Fitting a nanobody to an acidic helical surface

A surface rich in carboxylates is hard to bind, because its charges give up water only reluctantly unless offered a partner in return. This site, on a DUF732 domain-containing protein from Acidimicrobiales, mixes aspartates and glutamates with leucines and exposed glycine backbone along helices and a connecting loop. All structures and binding effects here are computed, and none of the nanobodies has been made or assayed.

Target sequence: MTFRSLVLATVLVGGVLAGCGGDDRPSDAAWSVIWDGERGLVPTEAELTAGGRDLCDELVGLYRERFDDLMPTPSEGLDDAVDAWTEQAEQIAFECPTDPEILAAEYEALRRLEAEIDAGLAAG

Starting nanobody: DVQLQESGGGLVQAGGSLRLSCAASGSFTKYAVMGWWRQAPGKEREFVARISRNGFKILADSVKGRFTISIDSAENTLALQMNRLKPEDTAVYYCFARQTVQYWGQGTQVTVSS

This is the structural model for those sequences.
């Protein structure tokens, strides 16, 4: 589970459509725009190293503000992968590793989750 | 294909300023990230600065407080304002833009004389 609340607030727009208990999942196309933007916030290994501890501290706050926009995903199958990706990105910022081998391993895990998400979008 | 064209490089004395520009084919809004790297003679490429589509900026510690990165929407260009230049800022500066893959310009030379 992410740090984010899963409290689903029903938004009543026009009254009829939202009040009928519909599924509020976005389309693949609409979500892909959000995904591209939010994943772009995460620096590469080299960028993180160059930005140092101050960057890591900024990223913790930035991710907390921004990654709520990734939920809900287009499908139940993507929810877990996106949650895991979010947690991995946050873990990297929290730990702010300076050991190149540790950093590389954590970024490899992040890239694997991105590939899983991208594959899930392509299958839709 | 993405095409990136840098401009604004040159020779400047230490303490001086330069403004680099990068024009990209198509609208900058399609790229998640745009930025700059540099490579000094005999050194590995080094990250300088980037800006994400939502305006979040990352600058390397070595240039914080001296360099500013921005997008000029009217000119559809990425800019790097470089102030209080030092001889160690001498390098070829490369623009990059990233969608799913990362694209590079051909570079522009910046030389800072003491």

Residues are numbered sequentially along each chain, not by an antibody scheme, and belong to the nanobody unless assigned to the target. Each mutant is built on and compared with the reference, the best design so far.

At the start, Arg50 in CDR2 and Arg98 in CDR3 form salt bridges with target Glu47. Framework residues Trp37 and Phe47 lie against target Ala46 and Ala50, respectively, while Phe56 and Ile58 in CDR2 cover target leucines.

The first mutant has arginine in place of Asn54, phenylalanine in place of Leu59, threonine in place of Phe96 and tyrosine in place of Arg98. It is a far poorer predicted binder, with no reliable bound pose. The first three positions only graze the target, but Arg98 pairs with target Glu47, a charge that tyrosine cannot balance.

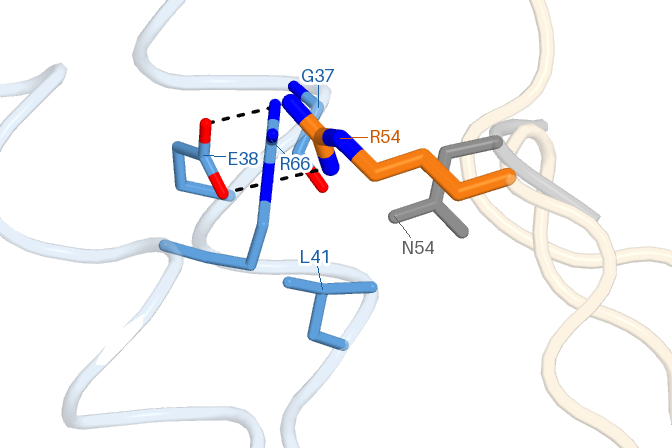
Arginine (orange) in place of Asn54 (gray), with target Glu38, Leu41 and Arg66 in blue. Dashes in these pictures mark polar contacts in a single prediction; the text goes by what most predictions agree on, which may be fewer bonds.

With aspartate in place of Ser52, tyrosine in place of Asn54, phenylalanine in place of Ile58 and glutamate in place of Gln102, predicted binding is improved, and this mutant becomes the reference. Asp52 and Tyr54 settle against target Leu41, which their predecessors only brushed. Tyr54 also hydrogen-bonds to target Glu38 and leans on target Arg66, suiting a spot that is both greasy and charged. Phe58 spreads over target Gly51, Asp54 and Leu55. The pose shifts, bringing Lys64 into a salt bridge with target Asp54, although Glu102 ends up near the like charge of target Glu47. No single mutation can take the credit.

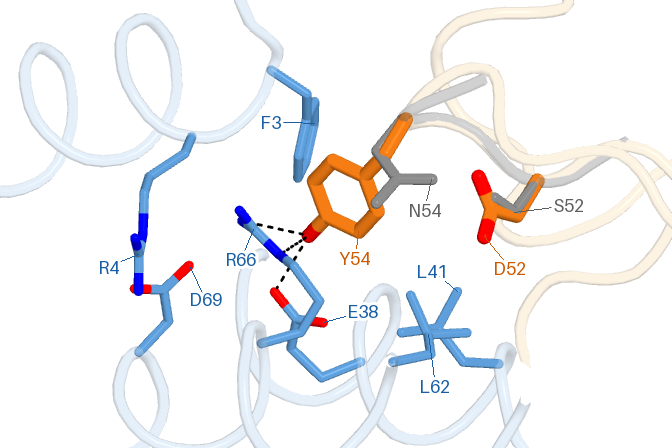
Tyrosine in place of Asn54 and aspartate in place of Ser52 near target Glu38, Leu41 and Arg66, with the old nanobody laid onto the new pose.

Lysine in place of Asp52, tryptophan in place of Tyr54 and glutamine in place of Arg98 are together predicted to be severely damaging, and no convincing complex emerges. In the reference, Arg98 hydrogen-bonds to the backbone of target Gly40 and Val42 as well as pairing with target Glu47. Glutamine is shorter and neutral, and tryptophan lacks the tyrosine hydroxyl, so both are suspects.

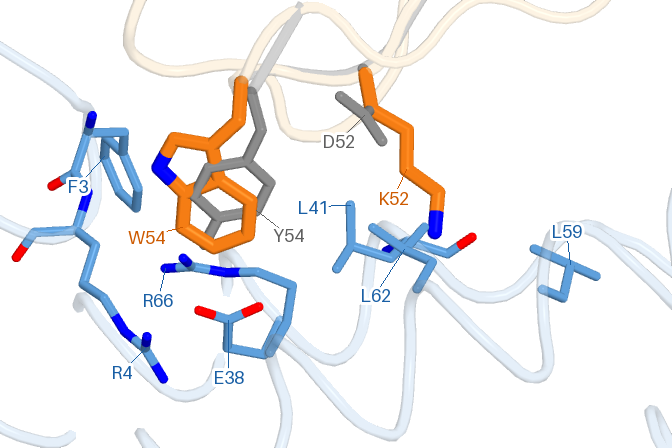
Tryptophan in place of Tyr54 and lysine in place of Asp52, laid onto the earlier pose near target Glu38, Leu41 and Arg66.

A CDR3 mutant with isoleucine in place of Arg98 and aspartate in place of Thr100 scores far below the reference and cannot be placed with confidence. Isoleucine offers neither charge nor side-chain hydrogen bonds. Thr100 rests on target Asp36, where another carboxylate would probably be repelled.

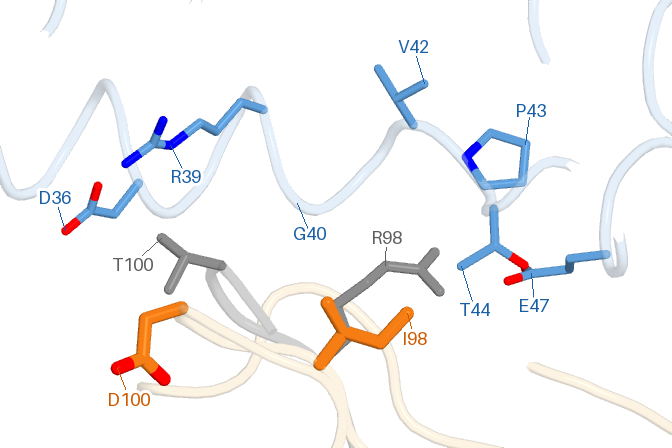
Isoleucine in place of Arg98 and aspartate in place of Thr100, laid onto the earlier pose near target Asp36, Gly40, Val42 and Glu47.

Next come asparagine in place of Arg53, tyrosine in place of Arg98 and asparagine in place of Thr100. This mutant is expected to be a much weaker binder, with an uncertain pose. Arg53 and Thr100 lie against target Gly37 and Asp36, but the likelier cost is removing two positive charges, including the partner of target Glu47, from an acidic interface.

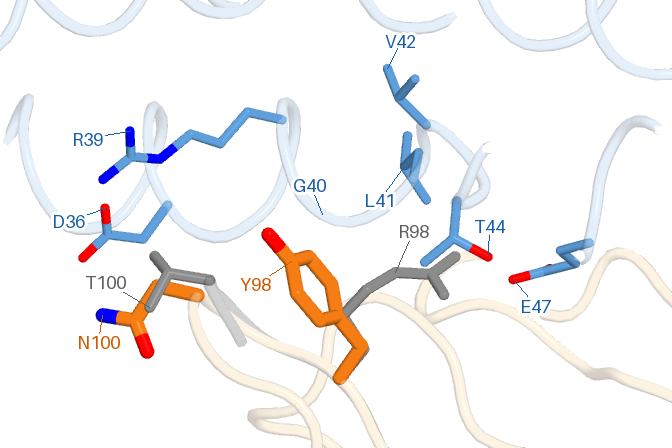
Tyrosine in place of Arg98 and asparagine in place of Thr100, laid onto the earlier pose near target Asp36, Gly40 and Glu47.

Predicted binding is reduced by leucine in place of Phe56 and tyrosine in place of Phe58. Leu56 contacts target Glu58 and Leu62 more fully than the ring it replaces, and Tyr58 hydrogen-bonds to the backbone of target Ala50. However, position 58 leaves target Asp54, and Trp37 leaves target Glu47. The lost packing may outweigh the new bond.

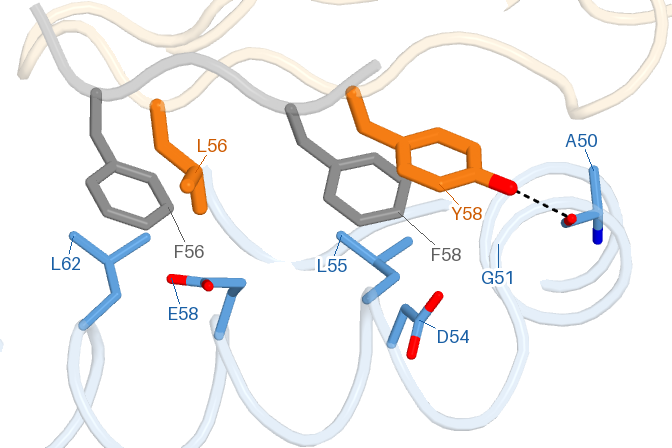
Tyrosine in place of Phe58 and leucine in place of Phe56, beside target Ala50, Asp54, Leu55 and Leu62.

Another mutant carries lysine in place of Arg50, tyrosine in place of Arg53, proline in place of Tyr54 and leucine in place of Arg98. It is a much poorer predicted binder and has no dependable pose. Both arginines that pair with target Glu47 are replaced. Lysine keeps the charge but may not also reach the backbone of target Leu41, as Arg50 does, and proline cannot donate the hydrogen bond to target Glu38.

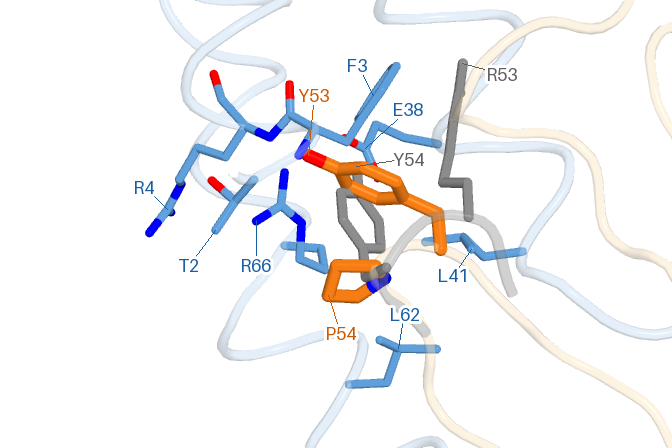
Proline in place of Tyr54 and tyrosine in place of Arg53, laid onto the earlier pose near target Glu38, Leu41 and Arg66.

The pairing of lysine in place of Arg53 with serine in place of Thr100 is predicted to be advantageous, and both are carried forward. Arg53 merely rests on target Gly37, whereas Lys53 also hydrogen-bonds to its backbone and forms a salt bridge with target Glu38. Ser100 keeps the contact with target Asp36 and adds target Arg39. Both side chains keep their chemical character, so any gain probably comes from fit.

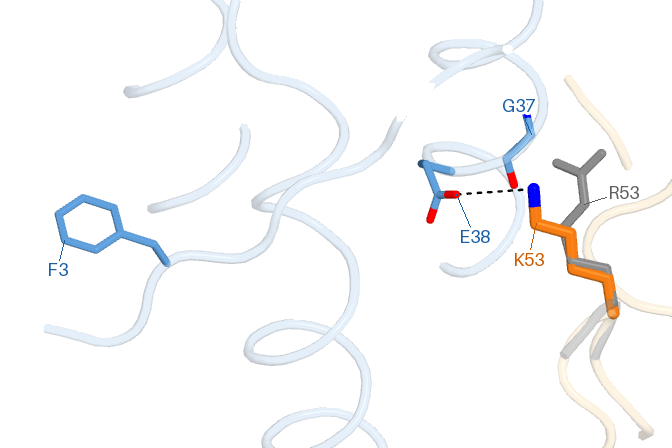
Lysine in place of Arg53, beside target Gly37 and Glu38.

Serine in place of Lys30 and arginine in place of Gln99 leave predicted binding essentially unchanged, and the reference stays. Position 30 in CDR1 has no lasting contact either way. Arg99 lies against target Asp36 as glutamine does, without forming a salt bridge.

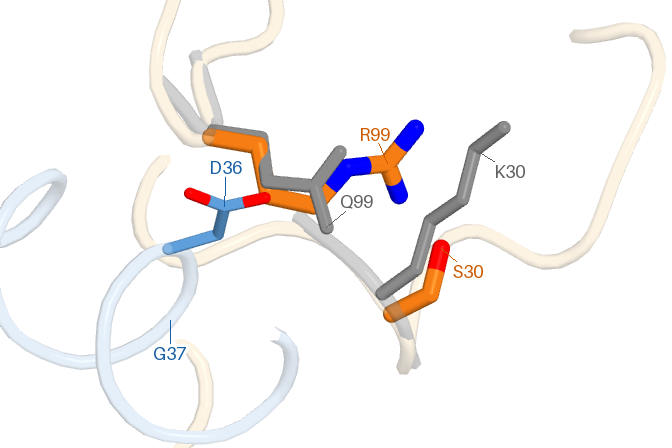
Arginine in place of Gln99 and serine in place of Lys30, with target Asp36 and Gly37.

With tryptophan in place of Val33 and arginine in place of Lys53, the nanobody scores far below the reference, and its pose is unresolved. The reversion removes the lysine that pairs with target Glu38, but earlier designs dock with Arg53. Suspicion therefore falls on tryptophan, which may be too bulky where Val33 meets target Leu41.

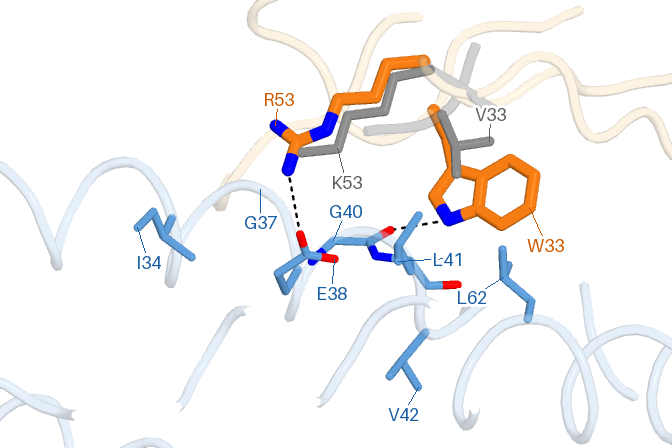
Tryptophan in place of Val33 and arginine in place of Lys53, near target Glu38, Gly40 and Leu41.

Lysine in place of Tyr54 plus asparagine in place of Arg98 is expected to give a far weaker binder, for which no trustworthy pose is found. Lysine removes the ring from target Leu41 and could put positive charge beside target Arg66. Asparagine is probably too short to span the target's loop backbone and Glu47.

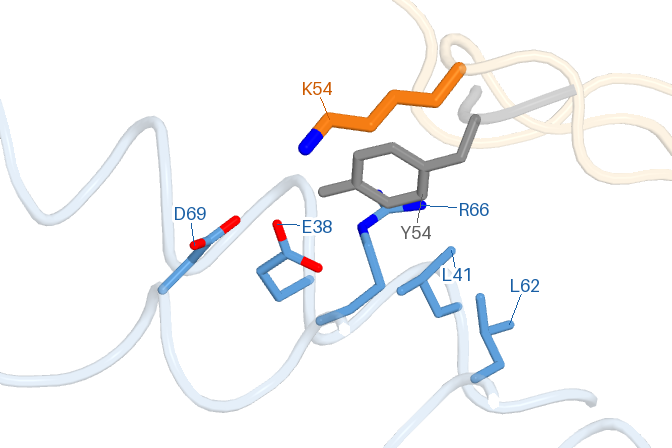
Lysine in place of Tyr54, near target Glu38, Leu41 and Arg66.

The following mutant has arginine in place of Ala32, aspartate in place of Tyr54, asparagine in place of Ser100 and proline in place of Glu102. Predicted binding is sharply reduced. Arg32 forms a salt bridge with target Glu38 and Asp54 forms one with target Arg66, while Pro102 removes the like charge near target Glu47. Yet Lys53 loses target Glu38, Arg32 approaches the positive target Arg66, and both Val33 and position 54 leave target Leu41. Asn100 makes only glancing contact. The new ion pairs apparently do not repay what they displace.

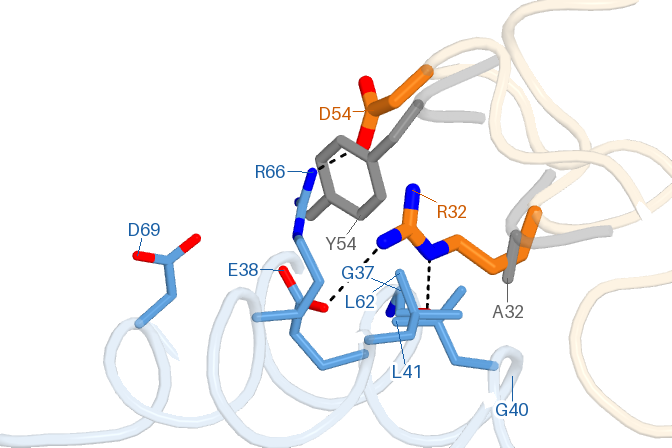
Arginine in place of Ala32 and aspartate in place of Tyr54, among target Glu38, Leu41 and Arg66.

Combining isoleucine in place of Val33, glutamate in place of Asp52, histidine in place of Tyr54 and arginine in place of Phe56 gives a far poorer predicted binder. Ile33 still meets target Leu41, and Arg56 gains salt bridges with target Glu58 and Glu65. But Glu52 moves from target Leu41 to Leu62, His54 retains only target Arg66, and Lys53 parts from target Glu38. Losses around target Glu38 and Leu41 again seem to matter more than new charge pairs.

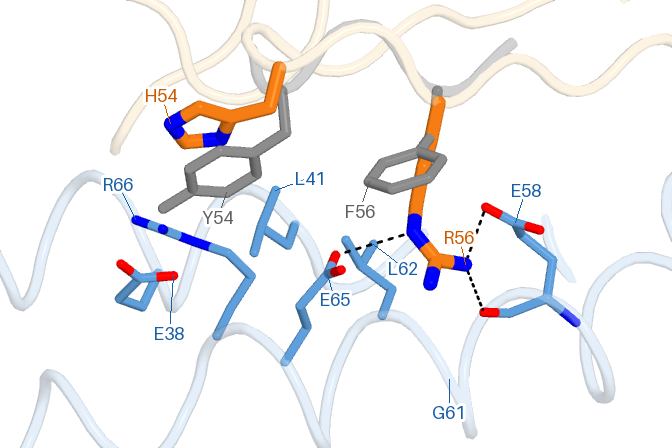
Arginine in place of Phe56 and histidine in place of Tyr54, with target Leu41, Glu58, Glu65 and Arg66.

A mutant with leucine in place of Asp52, asparagine in place of both Gln99 and Ser100, and glutamine in place of Glu102 scores well below the reference, a large drop. The asparagines keep the old contacts, Gln102 removes a like charge, and Leu52 touches target Leu41 and Leu62. Elsewhere, Ala32 and Val33 lose target Leu41, and Arg50 gives up that residue's backbone while gaining a salt bridge with target Glu58. The branched leucine may be prying its neighbors away, though it is not tested alone.

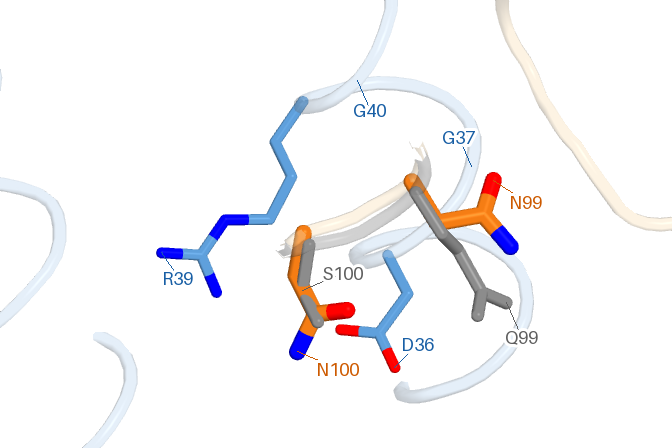
Asparagine in place of Gln99 and of Ser100, near target Asp36 and Arg39.

Serine in place of Lys30, asparagine in place of Phe56 and arginine in place of Gln99 yield a better predicted binder, which becomes the reference. The mutations at 30 and 99 make no appreciable difference as a pair on the same background, which points to Asn56. The contacts do not explain the gain: Asn56 only skims target Leu62, where phenylalanine packs, Arg99 is loosely engaged, and Ser30 stays clear.

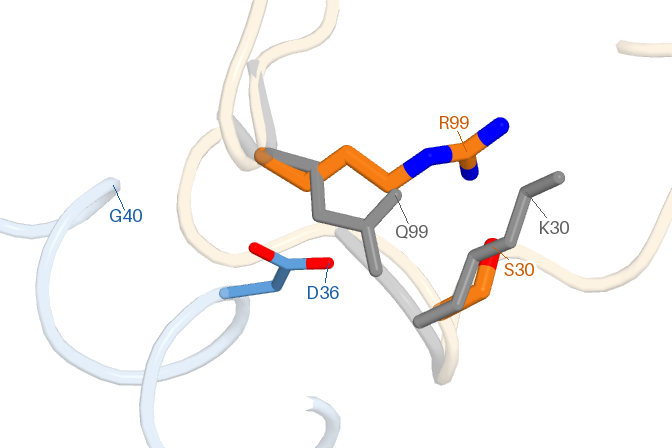
Arginine in place of Gln99 and serine in place of Lys30, with target Asp36 and Gly40.

Isoleucine in place of Ala32, tyrosine in place of Arg50 and glutamate in place of Asp52 are predicted to be highly damaging, leaving no credible pose. All three original residues contact target Leu41, and Ala32 also fits against target Gly37 and Gly40. Larger replacements may crowd this patch, and tyrosine cannot sustain the salt bridge with target Glu47.

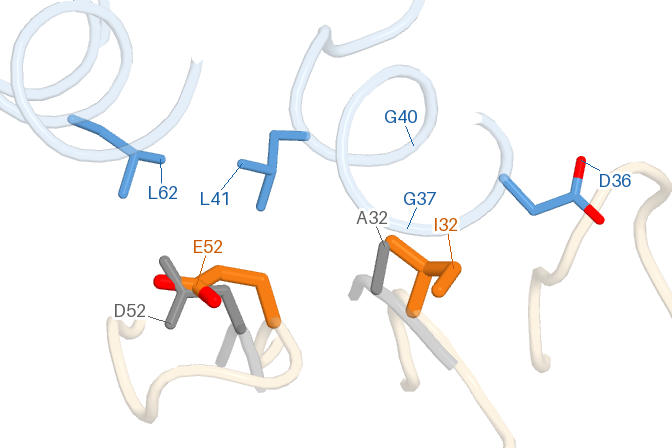
Isoleucine in place of Ala32 and glutamate in place of Asp52, near target Gly37, Gly40 and Leu41.

With lysine in place of Asn56 and asparagine in place of Phe58, predicted binding is greatly reduced. Lys56 lies on target Leu62 without finding a salt bridge. Asn58 keeps target Leu55 but not Gly51 or Asp54, and Phe47 loses its contact with target Glu47. Despite some new packing by Arg50 and Tyr54, a small amide seems a poor substitute for a ring lying across the helix.

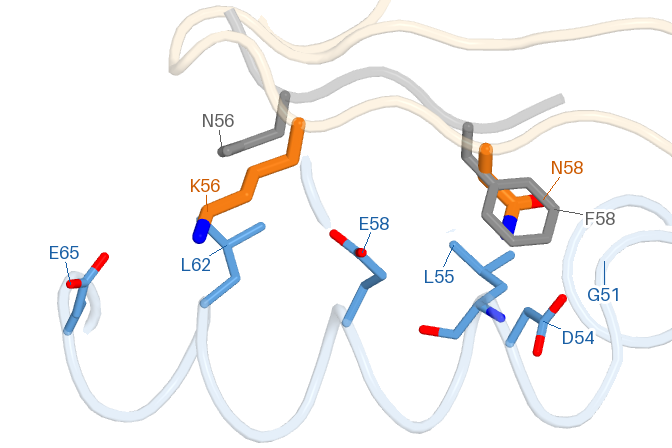
Asparagine in place of Phe58 and lysine in place of Asn56, beside target Gly51, Asp54, Leu55 and Leu62.

The best design overall is the reference carrying Ser30, Asp52, Lys53, Tyr54, Asn56, Phe58, Arg99, Ser100 and Glu102. It is expected to be a much stronger binder than the starting nanobody, and its interface is modelled with confidence.

Final nanobody: DVQLQESGGGLVQAGGSLRLSCAASGSFTSYAVMGWWRQAPGKEREFVARIDKYGNKFLADSVKGRFTISIDSAENTLALQMNRLKPEDTAVYYCFARRSVEYWGQGTQVTVSS

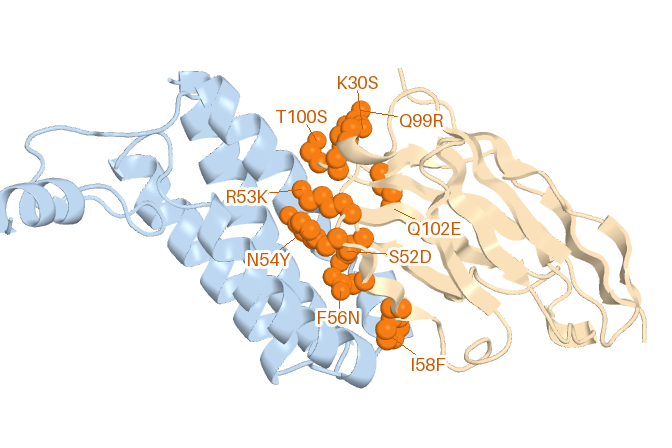
The final complex, with the target pale blue, the nanobody pale orange and side chains that differ from the start as orange spheres.

The predictions favor arginines at 50 and 98, which both pair with target Glu47 and hydrogen-bond to the backbone from target Gly40 to Val42. Every mutant lacking either loses its pose, although each has other mutations too. Around target Leu41, they favor compact residues at 32, 33 and 52, with Tyr54 covering the leucine and joining Lys53 at target Glu38. Phe58 suits the helix at target Gly51 and Leu55, supported by framework Trp37, Phe47 and Lys64, and small polar side chains suit 56 and 100. The changes to avoid, on these predictions, are neutralizing the paired arginines, crowding target Leu41, and adding salt bridges at the expense of the existing packing and hydrogen bonds.